The target is a gamma-glutamylcyclotransferase family protein from Opitutaceae.

Target sequence: MTRLFVYGTLKRGCKNHHHIAGQTYLGEARTAGGYRLYDLGDYPGMVAAPDDRDGVTGELWEVDDRALTHLDDFEGVNEGLYLRAPINLVNTTASETASAHTYLYARATAGCAVIGTTWTE

Starting nanobody, numbered sequentially along the chain: QVQLVESGGGLVQAGGSLRLSCAASESTFIIFYMGWFRQAPGPEREFVATIQISGGSTYYRNSVKGRFTISRDNAKNTVYLQMNNMKPEDTAVYYCAALAAAVDDEDYQNLYWGQGTQVTVSS

Here is the predicted structure of the unmutated complex.
């Protein structure tokens, strides 16, 4: 099982949620500062941004290995579209030493609009 | 552009150890994350490990947890993958990757790849 932070179209009520819906929802979460959210057209991308202080809102899920393999394929990890990487979260219940992970957008963001803290549909 | 040079690959017996290195050279980029991927003979490159450069946080593929350790020497712009208790299924070309952006324009990030280094685990 892997703790996965999702912030975009995989969130509840968003268009691609069905890819994660069978997994365990752990609650709302927010990244620490140092991340920025971009509008990439049909979906958002979160990138590292050391000067950004606001953080990105999203959801924390517990995901089994089969679902994680599917999500990696959906997110284009093998093609370098998104990178699965550790993420610093705030406002989460700490009960284990397990770290949270997310999908960071791994392509250029030139010309893309900055979204505030939250992707909505 | 970030250039990544891997070294340390080779042949090892099952149960043995290898240490891979990846030196990043850049003049105008900030590196946010570095990591390792691998590709066996067959269709898919797979994630192995990542490290967050500023915070040192690490993440591993489940099948390598407890056997592999990613680390970084910030002074040398180098990341390492220490691979212990190696198994034949670890045989692959290992690629270093870096998520980085130009120092003047963080919006212009990309994922950069090394050329790969062969690791072969014999039984």

Every structure here is computed, and every judgment about binding comes from those predictions rather than from measurement.

Round 1 tests Y33N in the binder's CDR1. The tyrosine lies against the target's A85, P86 and L104 and hydrogen-bonds to Y35 and the P86 backbone. Predicted binding is weaker, and the starting design is kept. The variant cannot be placed reliably on the target. Asparagine can form hydrogen bonds, but it probably lacks the reach and broad ring needed to serve both the polar partners and the nonpolar surface.

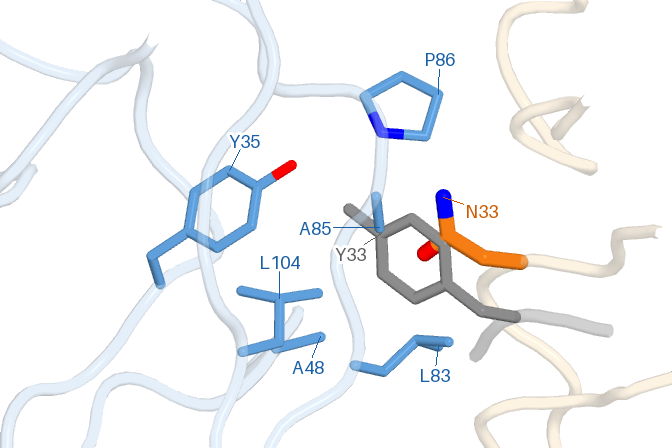
Binder Y33N near target Y35, A85, P86 and L104, with the old side chain gray, the new one orange and target residues blue. The close-ups each come from a single predicted structure, whose polar contacts are dashed; only those that persist from model to model count as bonds in the text.

Round 2 makes F32L next door, where the binder's phenylalanine rests on target A48 and P50. Predicted binding is about the same, so the mutation is not adopted. Leucine finds no consistent partner, while binder E106 gains a contact with target D51. The ring's contacts appear to be dispensable, at least with another hydrophobic residue in its place.

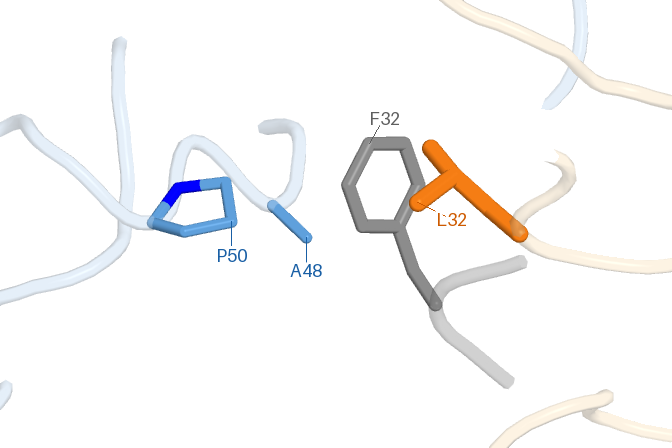
Binder F32L beside target A48 and P50.

Round 3 combines Y59R in CDR2 with L99F in CDR3. Binder Y59 hydrogen-bonds to target R84 and leans on R84, P86 and H101, while L99 sits against target L83, L104 and A106. The modelled interaction gets weaker, and both mutations are dropped. No dependable binding arrangement emerges. An arginine near the target's R84 could be repelled, and phenylalanine could crowd its site, but this round cannot separate the two effects.

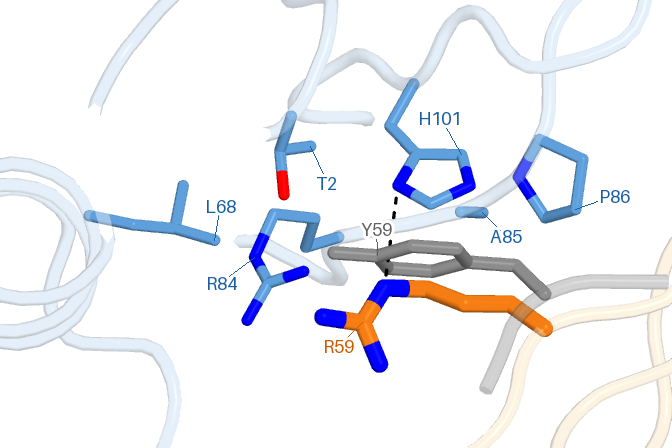
Binder Y59R with target R84, A85, P86 and H101.

Round 4 takes L99F alone, changing the binder leucine that meets target L83, L104 and A106. Predicted binding weakens, and the starting design stays. Again the position of the nanobody is uncertain. Both side chains are hydrophobic, so the likely problem is shape: a rigid ring may not fit where a branched leucine does. This mutation could account for the previous result, which leaves Y59R unjudged.

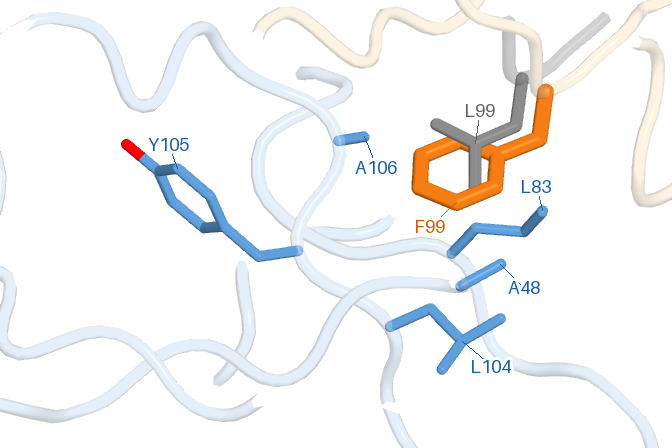
Binder L99F among target L83, L104 and A106.

Round 5 pairs Y33W with the CDR3 mutation D107I. Binder Y33 spans target Y35, A85, P86 and L104. Binder D107 forms a salt bridge with target R36, touches and hydrogen-bonds to Y38, and uses its backbone to bond with T109 and A110. Predicted binding is much weaker, and neither mutation is kept. The prediction offers no trustworthy complex. Tryptophan adds bulk and removes a hydroxyl, while isoleucine cannot replace the aspartate's charge or side-chain hydrogen bonding. Either or both could be responsible.

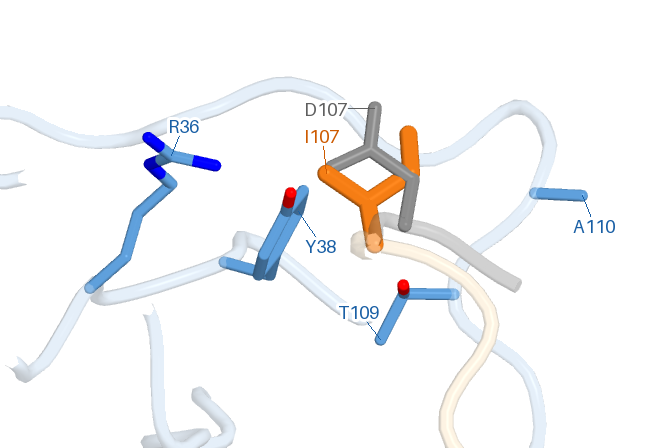
Binder D107I, overlaid on the earlier design's pose, with target R36, Y38, T109 and A110.

Round 6 introduces E106G and L111F, both in CDR3. Binder E106 lies near the similarly charged D51 of the target. Binder L111 contacts target G80 and A106 and shares a backbone hydrogen bond with A106. The modelled interaction becomes weaker, so the starting design remains. The variant has no well-defined placement. Glycine removes a possible repulsion but may loosen the loop, and phenylalanine may be too large; their separate effects are unknown.

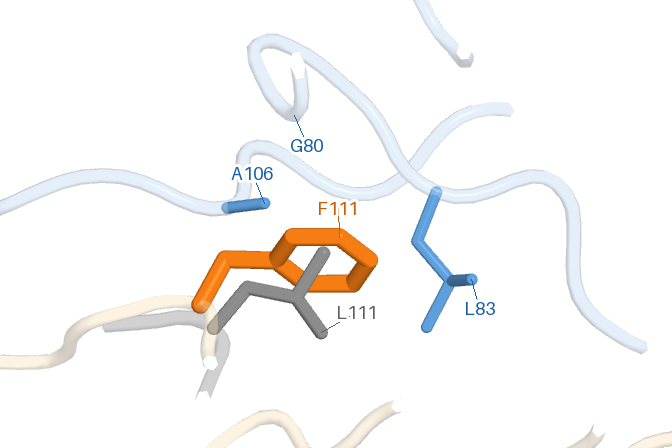
Binder L111F near target G80, L83 and A106.

Round 7 changes neighbors in CDR3 with Y108D and Q109N. Binder Y108 lies on target A108 and A110, and binder Q109 touches target V47 while hydrogen-bonding to the backbone of Y105 and R107. Predicted binding is stronger, and this becomes the best design so far. The new aspartate keeps the A108 contact and bonds to the target's T109 backbone. The asparagine touches V47 and A48 and bonds to the A48 backbone. Binder T50 also gains a hydrogen bond to the backbone of target R84. Shorter polar side chains may seat the loop more comfortably, though neither mutation can be credited alone.

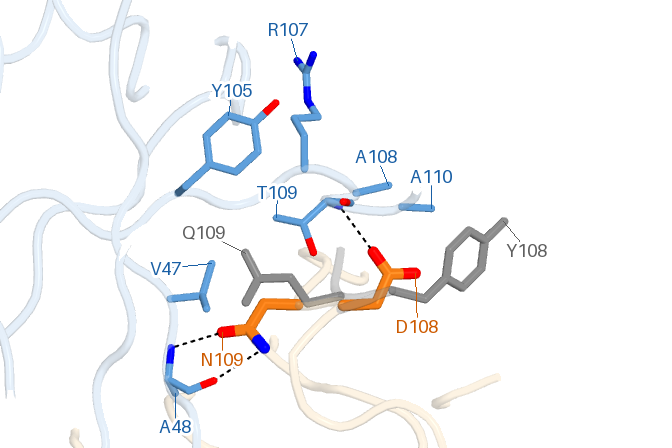
Binder Y108D and Q109N with target V47, A48, Y105, R107, A108, T109 and A110.

Round 8 adds S57E to that design, at a CDR2 serine that touches target P86. The modelled interaction is essentially unchanged, and the serine stays. Glutamate keeps the same contact without finding a charged partner. Elsewhere, binder E106 gains a salt bridge to target R36 while binder D108 loses its contacts. Position 57 seems to accept a longer, charged side chain without profiting from it.

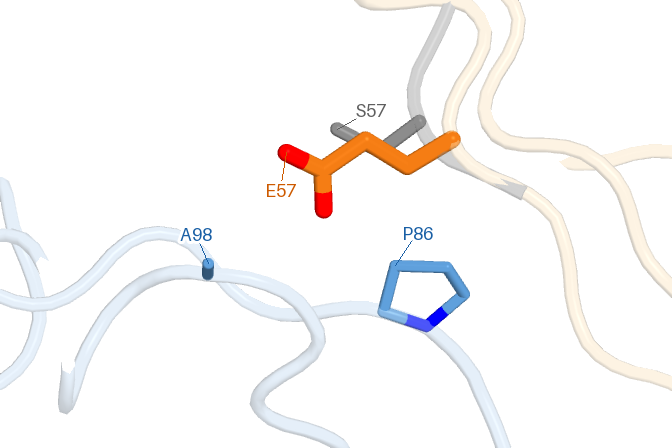
Binder S57E near target P86 and A98.

Round 9 tries Y33V, replacing the binder tyrosine that covers target A85, P86 and L104 and bonds to Y35 and the P86 backbone. Predicted binding is far weaker, and the mutation is discarded. The nanobody no longer settles into a credible position. Valine is hydrophobic but short and has no hydroxyl. Together with the asparagine result, this suggests that neither polarity nor hydrophobicity is enough in a small side chain here.

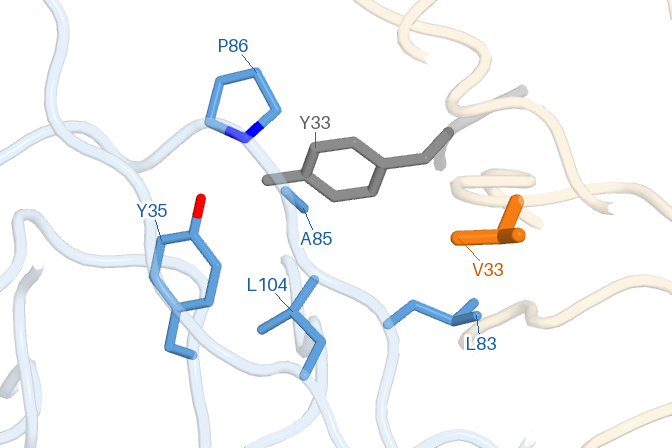
Binder Y33V with target Y35, L83, A85, P86 and L104.

Round 10 makes I30L in CDR1, where the binder's isoleucine only grazes target P50. The modelled interaction gets stronger, and L30 joins D108 and N109 in the best design so far. Leucine makes just as little contact with P50. Farther away, framework F37 reaches target N78 and binder N109 bonds to the backbone of target Y105 and R107, while binder D108 loses its contacts. The local contacts do not explain the gain; moving the side chain's branch point may subtly alter how CDR1 sits.

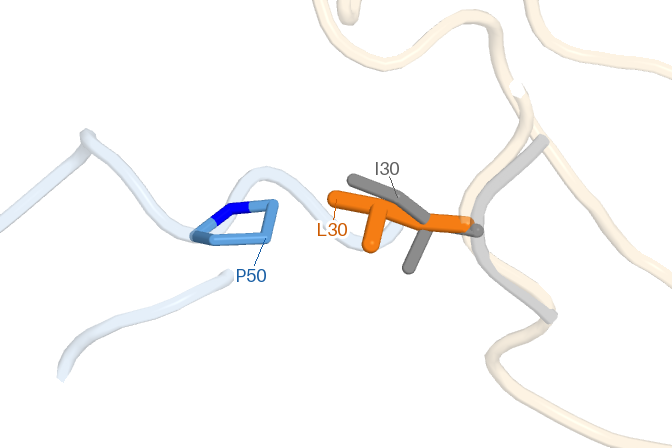
Binder I30L beside target P50.

Round 11 tests E106N. In the best design so far, this binder glutamate forms a salt bridge with target R36, touches A49 and P50, and bonds to the backbone of D51 despite that residue's like charge. Predicted binding is weaker, so glutamate is retained. Asparagine keeps only the P50 contact, and binder N109 loses its bonds to the backbone of target Y105 and R107. The glutamate's reach and attraction to R36 probably outweigh any repulsion from D51.

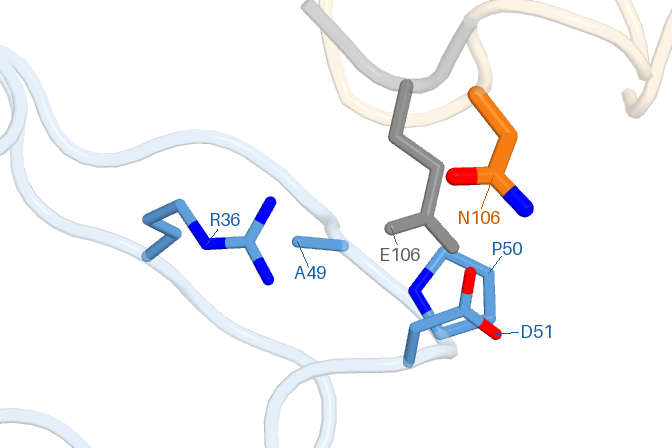
Binder E106N with target R36, A49, P50 and D51.

Round 12 makes N109L. The binder's asparagine touches target V47, hydrogen-bonds to the backbone of Y105 and R107, and has a backbone-to-backbone bond with A108. The modelled interaction gets much weaker, and asparagine stays. No reliable complex is predicted. Leucine is similar in size and might suit V47, but without an amide it probably leaves the target's polar backbone groups unpaired.

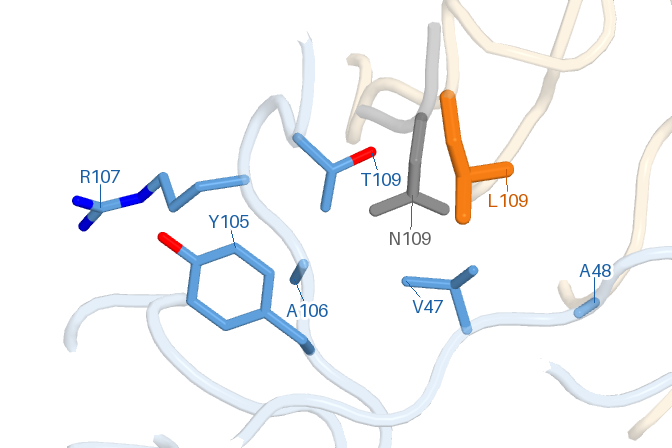
Binder N109L, superimposed on the earlier design's pose, with target V47, A48, Y105 and R107.

Round 13 applies L111G to the binder leucine that touches target A106 and pairs with it through the backbone. Predicted binding becomes weaker, and the mutation is set aside. Glycine preserves the backbone hydrogen bond but loses the side-chain contact. The framework also shifts, with binder F47 losing its hold on target V77 and N78. A moderately sized hydrophobic side chain probably helps steady this end of CDR3.

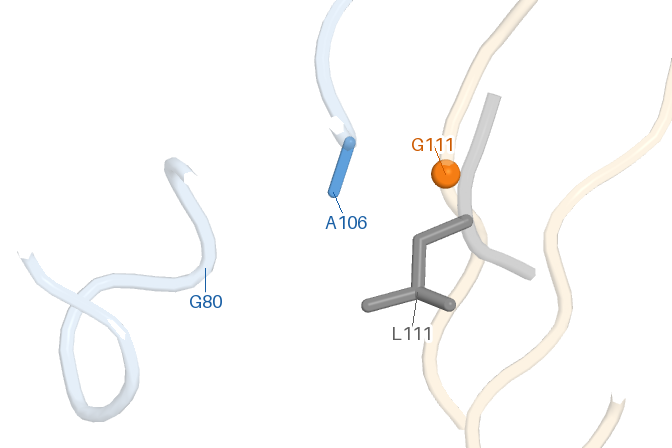
Binder L111G near target G80 and A106.

Round 14 tries N109Y, again changing the binder asparagine that lies on target V47 and bonds to the backbone of Y105, R107 and A108. Predicted binding is much weaker, leaving the best design so far unchanged. Tyrosine still touches V47 and bonds to the Y105 backbone, but the R107 and A108 bonds disappear. Along with the leucine result, this points to a need for a compact amide, which can both donate and accept hydrogen bonds at close range.

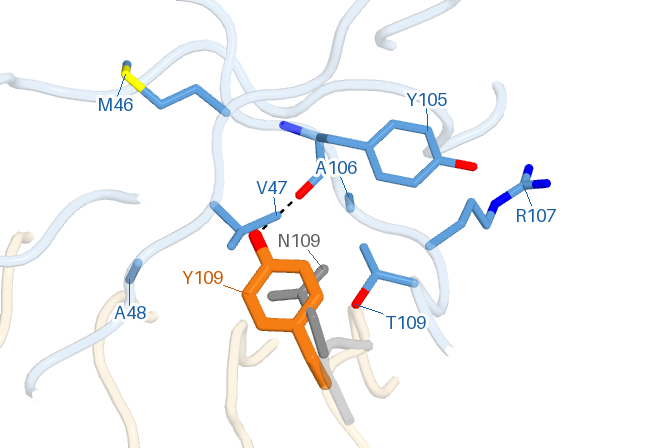
Binder N109Y with target V47, A48, Y105 and R107.

Round 15 combines F32R in CDR1 with T58S in CDR2. Binder F32 rests on target A48 and P50, and the backbone of binder T58 hydrogen-bonds to target H101. The modelled interaction weakens, and neither mutation is carried forward. Arginine touches only A48, and serine makes no lasting contact. Binder Y33 also loses its bond to target Y35 and its contact with P86. That disturbance may matter more than the missing phenylalanine, since F32L was tolerated, but it cannot be assigned to either mutation.

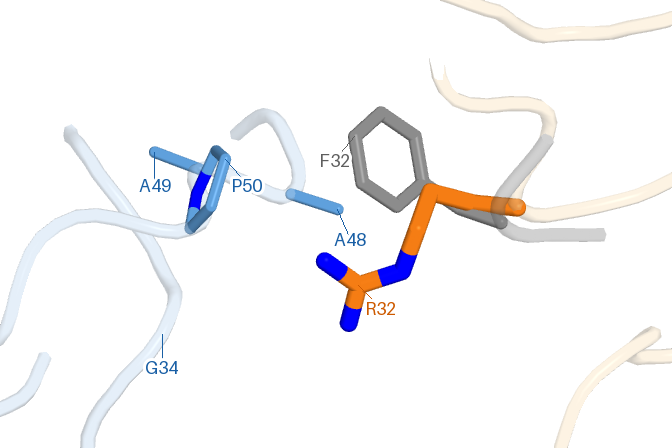
Binder F32R beside target A48, A49 and P50.

Round 16 tests T58P, at the binder threonine whose backbone bonds to target H101. Predicted binding is far weaker, so threonine remains. Proline has no stable contact with the target, and distant contacts also go, including those of binder F37 and F47 with target N78. Proline lacks a backbone NH and restricts the chain's shape, so it may distort this part of CDR2 and shift the whole binding face.

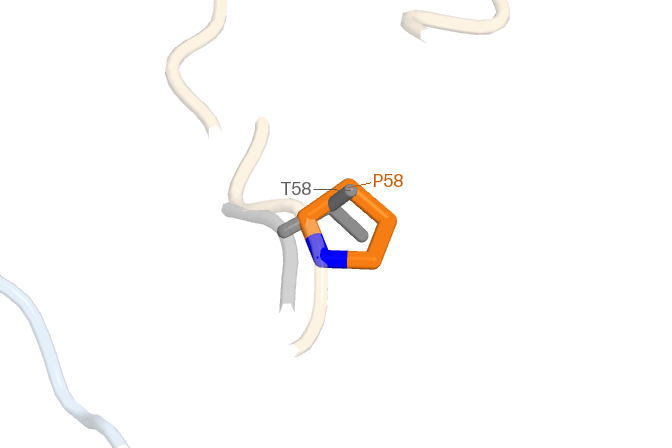
Binder T58P, with the earlier binder overlaid on the new pose and no target residue near enough to draw.

Round 17 makes Y59S. The binder's tyrosine hydrogen-bonds to target R84 and lies against R84 and H101. The modelled interaction gets much stronger, and the mutation is kept. Serine touches target A85 and hydrogen-bonds to H101, while the backbone of neighboring binder Y60 gains a bond to target R84. Removing the ring probably lets this stretch of the nanobody approach more closely, so the tyrosine may have been an obstacle despite its contacts.

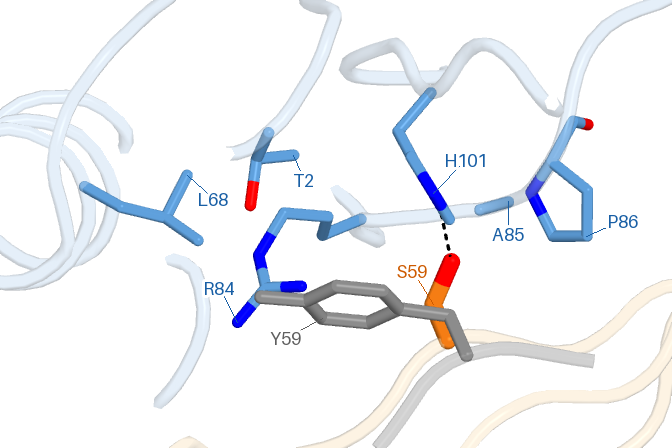
Binder Y59S with target R84, A85, P86 and H101.

The best design overall carries I30L, Y59S, Y108D and Q109N. Its predicted binding is much stronger than that of the starting nanobody, and its interface is modelled with confidence.

Final sequence: QVQLVESGGGLVQAGGSLRLSCAASESTFLIFYMGWFRQAPGPEREFVATIQISGGSTSYRNSVKGRFTISRDNAKNTVYLQMNNMKPEDTAVYYCAALAAAVDDEDDNNLYWGQGTQVTVSS

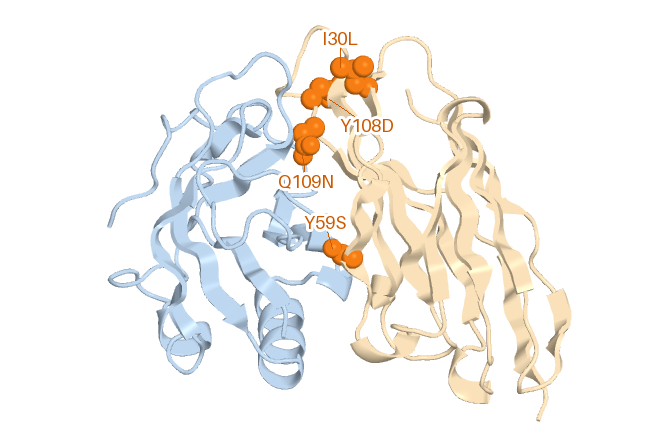
The whole final complex, with the target pale blue, the binder pale orange and side chains that differ from the start shown as orange spheres.

The predictions favor a binder that covers the target's nonpolar surface at L83, A85, P86, L104 and A106 with closely fitting side chains. Tyrosine at binder position 33 supplies both a ring and hydrogen bonding, and leucines suit positions 99 and 111. Framework F37 and F47 and CDR2 T50 also meet target L83, although none was varied. Beside target R84 and H101, the models prefer a small polar serine at binder position 59, with threonine retained at 58.

In CDR3, the predictions favor glutamate at 106 to reach target R36 and asparagine at 109 to bond with the backbone of target Y105 and R107. Binder D107 engages target Y38, T109 and A110, but was never changed alone. Binder D108 arrived together with N109 and has no steady contact in the final model, so its own value is uncertain. Leucine is preferred to isoleucine at 30 for reasons the contacts leave open, while position 32 tolerates leucine and 57 tolerates glutamate.

The changes to avoid, by these predictions, are a small side chain at binder position 33, proline at 58, phenylalanine at 99, a shorter neutral residue at 106, leucine or tyrosine at 109, and glycine at 111.